The target was an IrrE N-terminal-like domain-containing protein from Corynebacterium.

Target sequence: MIDALIDVAEARGYQVRWHLGGPKAAWLPHQRAVTLRHGMSDADTLCALAHELGHAHYGDPPGCDPACEQRADRFAARLLISPVEYAAAERAYGPHAAHIAHELGVTVHLVHVWRTMTHIQITA

Starting nanobody, numbered sequentially along the chain: QLQLVESGGGLVQAGGSMRLSCAASGSVTSNNAGWHRQAPGKQRELVAAILGEIIVYDDSVKGRFTISRDNTKNTVYLQMNSLKVEDTAVYYCARYQTGRNSASYWGQGTQVTVSS

Backbone model:
């Protein structure tokens, strides 16, 4: 999945750059780049990259406000978590976010983000 | 294990249309899919992807190509319209799996040749 998101970024004209130390990721629209820290877990890398691709998708400015950060998180959740896979994980491992996150290969934070969206989706 | 079978490639005149299909067999844990292409002497590049509910296109094909999927058939499609000679490549379908068995799966490739 990480390789697929790198390919998406490159198809959109963005470079994916890796660095040692520093922040987990960064959105650098004026350089047409997304940055990722080396040595993160696969789940952290995947979620960080999907979040930065949210900024690319919406054309966000550098250092955007909390609302645009939330929009990037929701983009990442829609991209990485499917209702079918989530329901299967919840049936198998119960409702605990940490167990679901481990099964889906995503962060606990992203499971919480997805839950806020899906409760609205479920009523529809 | 996931296996992908591509079909629909061949020779077509510029301005023509073609539809590629990619059927998946085996256990599908995610419906994330894409199409890539590789022209002679070039690196493989993304053409289109469906990632969750998000559809992404390379700028060079936007408005001409449409990616879709039929989850009941485990099949992903690429409708290619207004084809150009520059679209000539081997086209590969991909399935992007997540979770504890995360891997990308690739088809064998199908040649698309656009003649002027």
């Amino acid at each position: 999945m990480i390789d697929a998101l790198i390919d998406v970024a490159e198809a959109r004209g963005y470079q994916v750059r890796w660095h040692l130390g520093g922040p987990k990721a960064a959105w650098l629209p004026h350089q047409r780049a997304v940055t990722l820290r080396h040595g993160m877990s696969d789940a952290d890398t995947l979620c960080a990259l999907a979040h930065e691709l949210g900024h690319a998708h919406y054309g966000d400015p550098p250092g955007c406000d909390p609302a645009c950060e939330q929009r990037a998180d929701r983009f990442a959740a829609r991209l990485l978590i499917s209702p079918v896979e989530y329901a299967a994980a919840e049936r198998a491992y119960g409702p605990h976010a940490a167990h679901i996150a481990h099964e889906l290969g995503v962060t606990v934070h992203l499971v919480h983000v997805w839950r806020t969206m899906t409760h609205i989706q479920i009523t529809a | 294990q996931l296996q992908l079978v591509e079909s629909g490639g061949g020779l077509v005149q510029a301005g023509g249309s073609m539809r590629l299909s990619c059927a998946a067999s085996g256990s599908v844990t995610s419906n994330n899919a894409g199409w890539h292409r590789q022209a002679p002497g070039k690196q493989r590049e993304l053409v289109a992807a469906i990632l969750g509910e998000i559809i992404v296109y390379d700028d060079s094909v936007k408005g001409r190509f449409t990616i879709s999927r039929d989850n009941t058939k485990n099949t992903v499609y690429l409708q290619m319209n207004s084809l150009k000679v520059e679209d000539t490549a081997v086209y590969y379908c991909a399935r992007y799996q997540t979770g504890r068995n995360s891997a990308s799966y690739w088809g064998q490739g199908t040649q698309v040749t656009v003649s002027s």

All structures and binding effects described here were computed, and none was measured.

## Alanine at position 100

Alanine in place of Arg100, in the binder's CDR3, was predicted to weaken binding. The arginine had rested against target Glu103 and formed a salt bridge with it, which a methyl group cannot do. The mutant could not be placed reliably on the target, so the lost charge pair is only a likely explanation.

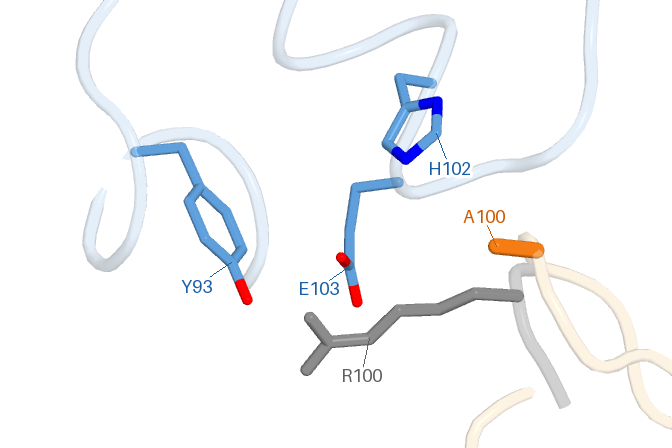
Alanine in place of binder Arg100 near target Tyr93, His102 and Glu103, with the old side chain gray, the new one orange and target residues blue. Dashes in these pictures mark polar contacts in a single prediction; a bond that most other predictions lack is treated as absent in the text.

## Glycine at position 30

With glycine in place of Ser30 in CDR1, the mutant scored below the baseline. The serine had hydrogen-bonded through its backbone to target Glu85. Glycine keeps those backbone atoms but may have loosened the loop presenting them, although no dependable model of the complex was available to check this.

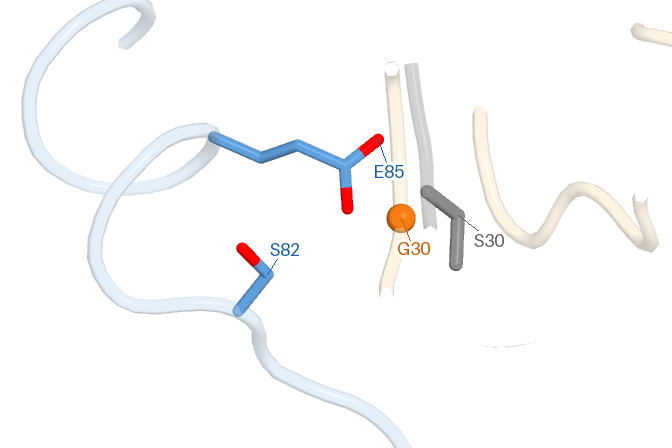
Glycine in place of binder Ser30, with target Ser82 and Glu85.

## Glutamine at position 99

Glutamine in place of Gly99 in CDR3 left the modelled interaction about as strong as before. A main-chain hydrogen bond with target Leu104 gave way to a hydrogen bond to target Glu85. Binder Thr98 took up bonding to the Leu104 backbone, binder Asn32 bonded to the backbone of target Leu79, and binder Leu51 reached target Val8, while binder His36 left target Asp7. The gains and losses apparently cancelled, and the starting design remained the baseline.

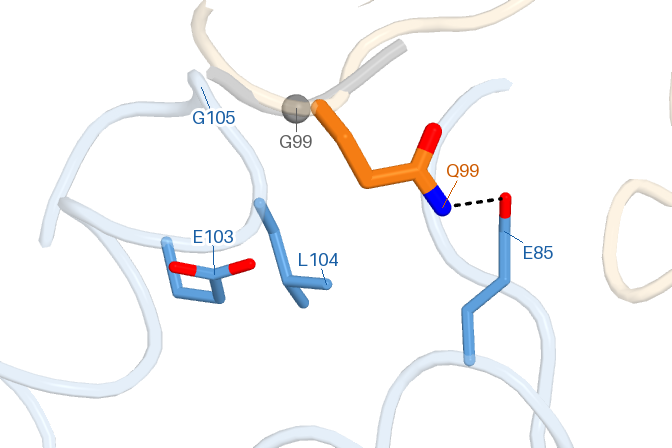
Glutamine in place of binder Gly99, with target Glu85, Glu103, Leu104 and Gly105.

## Asparagine at position 52

Asparagine in place of Gly52 in CDR2 was predicted to strengthen binding greatly. The glycine had only grazed target Arg78 and Leu79. Asparagine hydrogen-bonded to the Leu79 backbone and packed against target Leu79 and Ser82, where a helix runs into a loop. Helix ends often expose backbone carbonyls, which a short amide is well suited to satisfy.

Elsewhere, binder Leu51 gained contact with target Met1 as binder Tyr96 lost it. Binder Asp59 formed a main-chain hydrogen bond with target Ala11, and binder Thr98 bonded to target Glu85, suggesting that the whole interface had seated better. This mutant became the baseline.

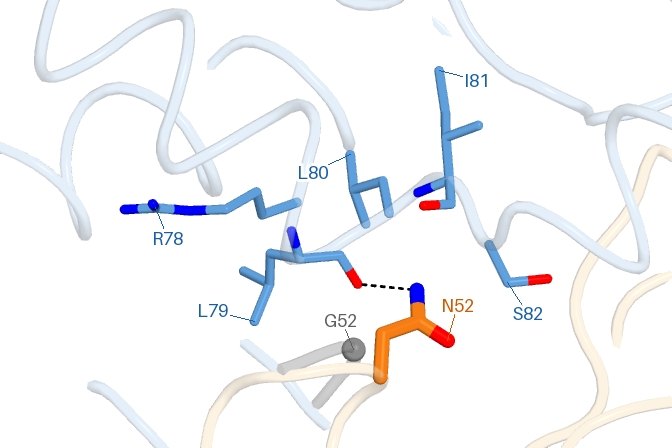
Asparagine in place of binder Gly52, beside target Arg78 through Ser82.

## Tryptophan at position 51

The modelled interaction got much weaker with tryptophan in place of Leu51 in CDR2. Leucine had touched target Met1 and Leu79, and the indole kept these while adding target Ala4, Leu5 and Val8. Binder Glu53 also gained a salt bridge with target Arg78, and binder Ser102 met target Met1.

These additions do not explain the result. Binder Asn52 did lose its packing against target Leu79, so the bulky ring may have crowded the site and disturbed its neighbour. Leucine was kept.

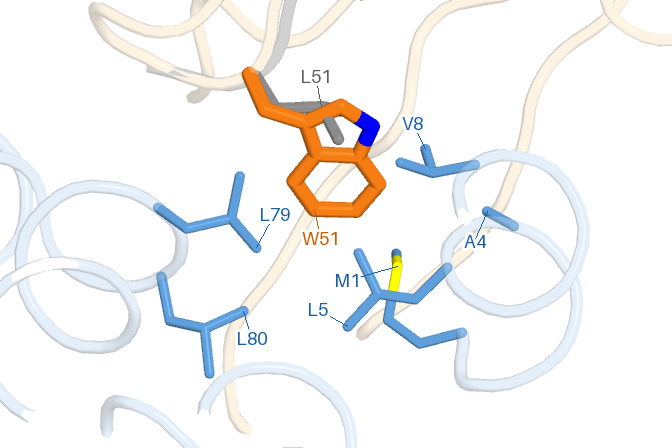
Tryptophan in place of binder Leu51, among target Met1, Ala4, Leu5, Val8, Leu79 and Leu80.

## Valine at position 32

Valine in place of Asn32 in CDR1 was predicted to diminish binding. Valine packed against target Met1, which the asparagine had hardly reached. However, binder Leu51 traded Met1 for target Leu5, and the main-chain bond between binder Asp59 and target Ala11 disappeared. The new hydrophobic contact seems not to have paid for that rearrangement.

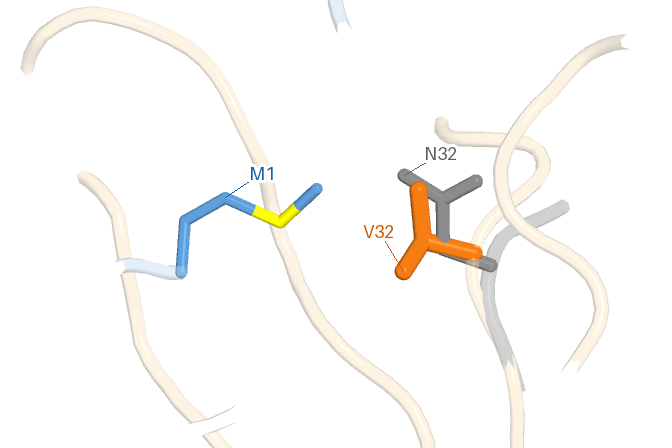
Valine in place of binder Asn32, next to target Met1.

## Threonine at position 100

The mutant with threonine in place of Arg100 scored below the baseline. In the Asn52 background, this CDR3 arginine lay against target His102 and hydrogen-bonded to it, while holding target Glu103 by both a salt bridge and a main-chain bond. Threonine only brushed those residues, probably because it is short and uncharged. Binder Thr98 also lost its bond to target Glu85.

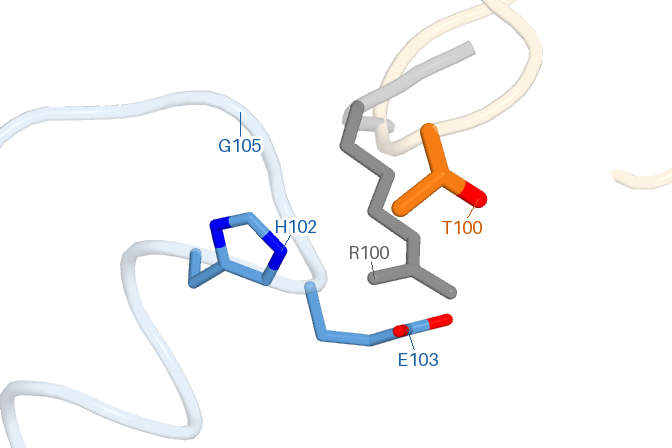
Threonine in place of binder Arg100, with target His102, Glu103 and Gly105.

## Aspartate at position 52

Aspartate in place of Asn52 in CDR2 was predicted to weaken binding sharply. Aspartate has nearly the shape of asparagine, but its carboxylate cannot donate a hydrogen bond to the backbone of target Leu79, and its charge would be costly to bury there. That reading is an inference from chemistry, since the mutant's position on the target was uncertain.

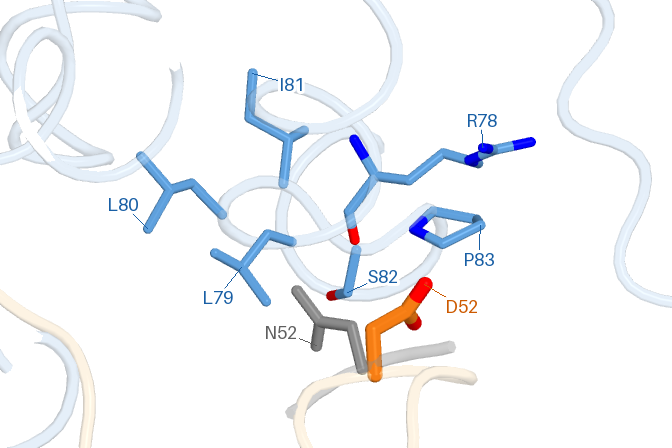
Aspartate in place of binder Asn52, with the mutant laid onto the earlier design's pose beside target Arg78 through Pro83.

## Asparagine at position 29

With asparagine in place of Thr29 in CDR1, the mutant scored about level with the baseline. Both residues made only glancing contact with target Glu85, so there was apparently little to gain or lose. The change was not carried forward.

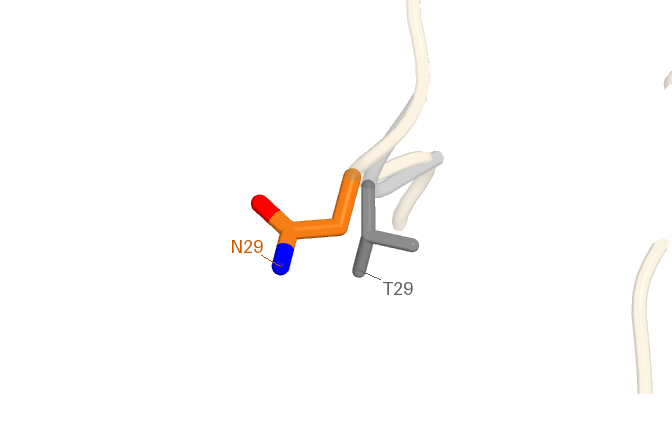
Asparagine in place of binder Thr29, with no target residue close enough to be drawn.

## Glutamine at position 52

Glutamine in place of Asn52 made the modelled interaction far weaker. It lay against target Arg78 and Leu79 but lacked the asparagine's bond to the Leu79 backbone and its contact with target Ser82. The amide was still there, so the extra methylene probably put it out of register. Binder Leu51 also left target Met1 and binder Asp59 lost its bond with target Ala11, whereas binder Arg100 added packing against target Glu103.

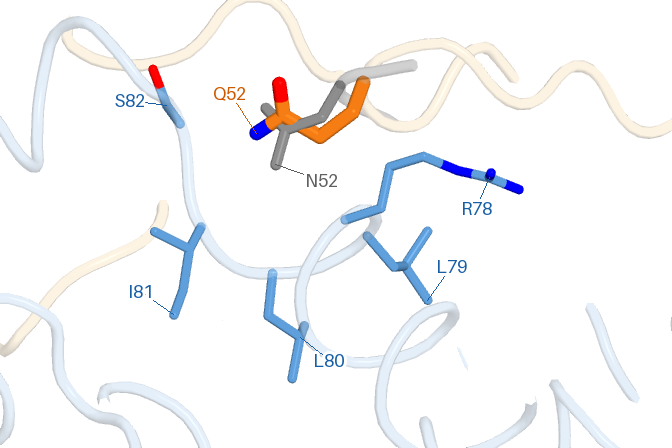
Glutamine in place of binder Asn52, beside target Arg78 through Ser82.

## Serine at position 29

Serine in place of Thr29 was predicted to leave binding essentially unchanged. Like threonine, it scarcely reached target Glu85, which again suggested that this CDR1 side chain contributed little. Threonine stayed in the baseline.

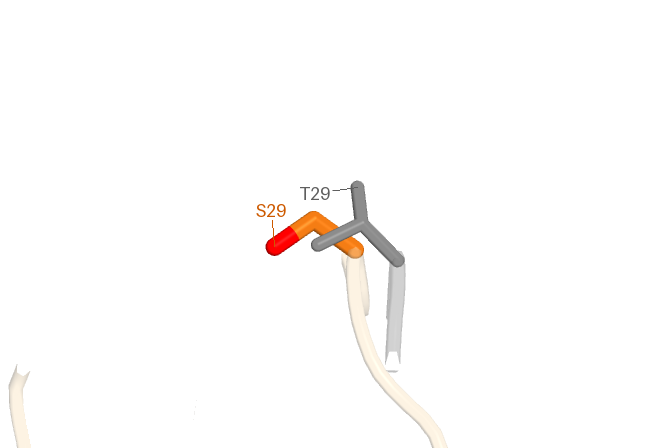
Serine in place of binder Thr29, with no target residue near enough to show.

## Valine at position 52

With valine in place of Asn52, the mutant scored far below the baseline. Valine packed against target Arg78 and Leu79, but its side chain had no donor for the Leu79 backbone, and the nanobody shifted on the target.

In the new position, binder Thr29 made a backbone hydrogen bond to target Ser82 and touched target Glu85, and binder Asn32 bonded to the Leu79 backbone. Meanwhile binder Leu51, Ile54 and Asp59 lost their respective contacts with target Met1, Leu79 and Ala11. Neither the hydrophobic packing nor the new bonds seemed able to stand in for the asparagine.

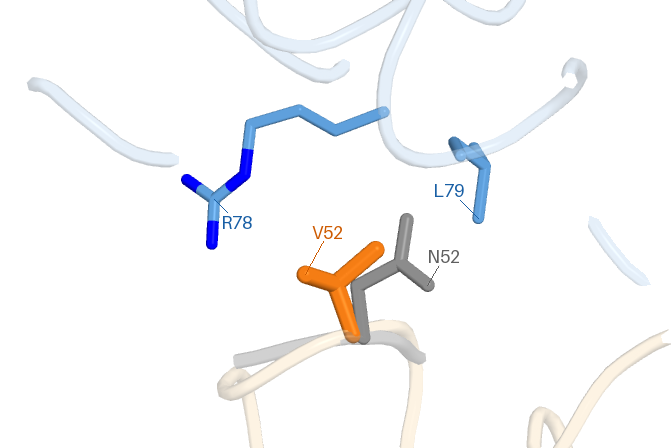
Valine in place of binder Asn52, with the old binder laid onto the new pose near target Arg78 and Leu79.

## Alanine at position 100, alongside Asn52

Alanine in place of Arg100, now made on the Asn52 baseline, was again predicted to diminish binding. The salt bridge and main-chain bond with target Glu103 were gone, as were the hydrogen bond and packing with target His102. Alanine merely skimmed these residues and target Gly105. Together with the threonine mutant, this pointed to a need for reach and positive charge, though it did not separate the two.

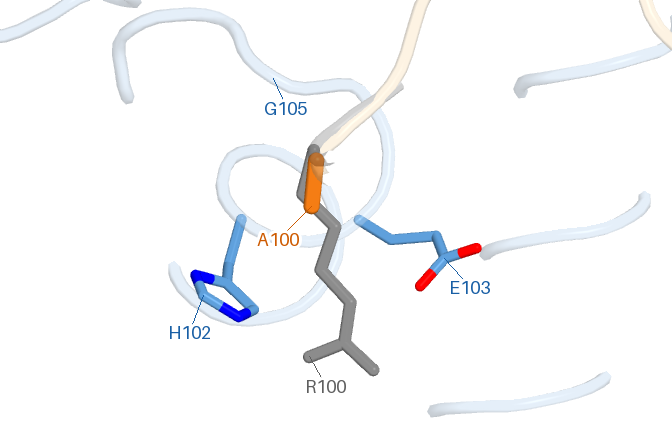
Alanine in place of binder Arg100, with target His102, Glu103 and Gly105.

## Glutamate at position 99

The modelled interaction got far weaker with glutamate in place of Gly99 in CDR3. In this baseline, glycine sat lightly against target Glu103, Leu104 and Gly105. Glutamate brought a negative charge close to Glu103, and the bonds from binder Asp59 to target Ala11 and from binder Thr98 to target Glu85 were lost. The similarly sized glutamine had been tolerated, albeit on the earlier baseline, so repulsion is a likelier cause than bulk.

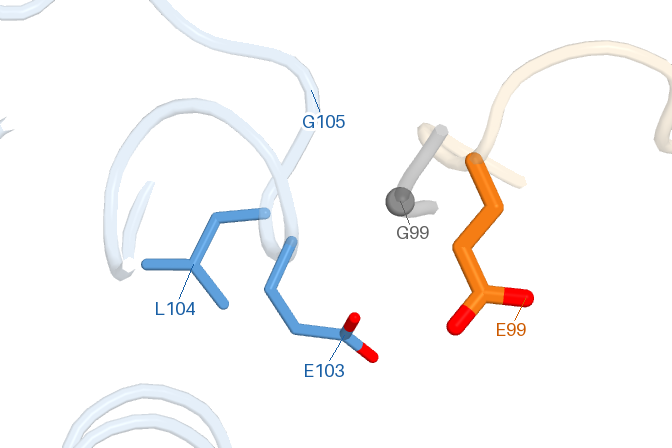
Glutamate in place of binder Gly99, with target Glu103, Leu104 and Gly105.

## Leucine at position 28

Leucine in place of Val28 in CDR1 gave a mutant that scored on a par with the baseline. Neither residue held a consistent contact with the target. Binder Ser30 gained a hydrogen bond to target Glu85 without evident benefit, and the change was not kept.

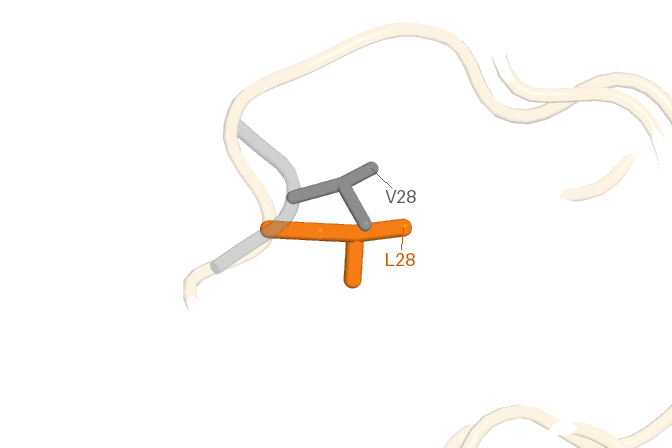
Leucine in place of binder Val28, with no target residue within drawing distance.

## Phenylalanine at position 56

Phenylalanine in place of Val56 in CDR2 was predicted to boost binding. Valine had packed against target Val8 and Arg12. The ring kept Val8, gave up Arg12 and reached target Phe75 and Leu79, plausibly covering more of the hydrophobic surface shared by these helices. Binder Asn52 also gained a hydrogen bond to the backbone of target Arg78. This mutant became the baseline.

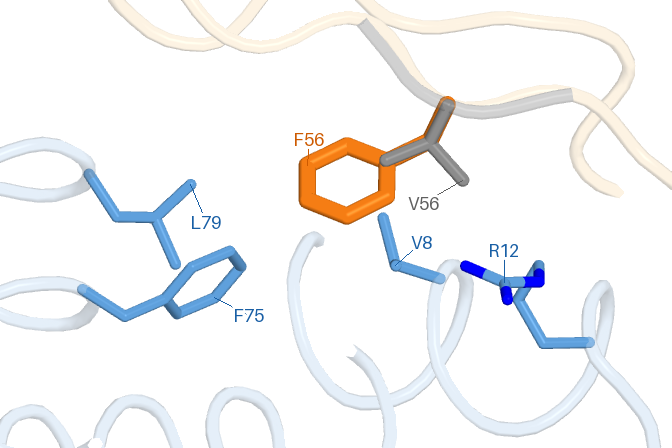
Phenylalanine in place of binder Val56, among target Val8, Arg12, Phe75 and Leu79.

## What the predictions favored

The best design overall carried asparagine in place of Gly52 and phenylalanine in place of Val56. It scored far above the starting nanobody, and its interface was predicted with confidence.

Final sequence: QLQLVESGGGLVQAGGSMRLSCAASGSVTSNNAGWHRQAPGKQRELVAAILNEIIFYDDSVKGRFTISRDNTKNTVYLQMNSLKVEDTAVYYCARYQTGRNSASYWGQGTQVTVSS

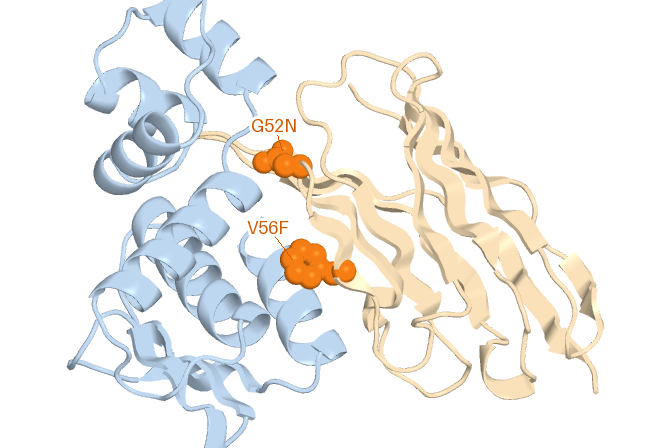
The whole final complex, with the target pale blue, the binder pale orange and the changed side chains, Asn52 and Phe56, as orange spheres.

Above all, the predictions favored a short, neutral hydrogen-bond donor at binder position 52, facing the backbone of target Arg78 and Leu79. Glycine, aspartate, glutamine and valine all scored far below asparagine. Around it, binder Leu51, Ile54 and Phe56 covered a hydrophobic patch formed by target Met1, Val8, Phe75 and Leu79. The preferred size depended on the position: an aromatic ring was favored at 56, but tryptophan was strongly disfavored at 51 despite touching more of the target.

In CDR3, the predictions favored a long, positive side chain at 100, with arginine engaging target His102 and Glu103, and disfavored an acidic one at 99, where glycine bonded through its main chain to target Leu104. Binder Tyr96 and Thr98 added contacts with target Ala4, Met1 and Glu85, while binder His36, Leu46, Asp58 and Asp59 lined the target helix from Asp7 to Arg12. These supporting positions were never varied, so their preferences remain open.

CDR1 offered no predicted gain: the changes at 28 and 29 were neutral, and glycine at 30 and valine at 32 were disfavored. Several lower-scoring mutants also lost the main-chain bond between binder Asp59 and target Ala11, suggesting that the predictions favored new contacts that left the rest of the interface seated.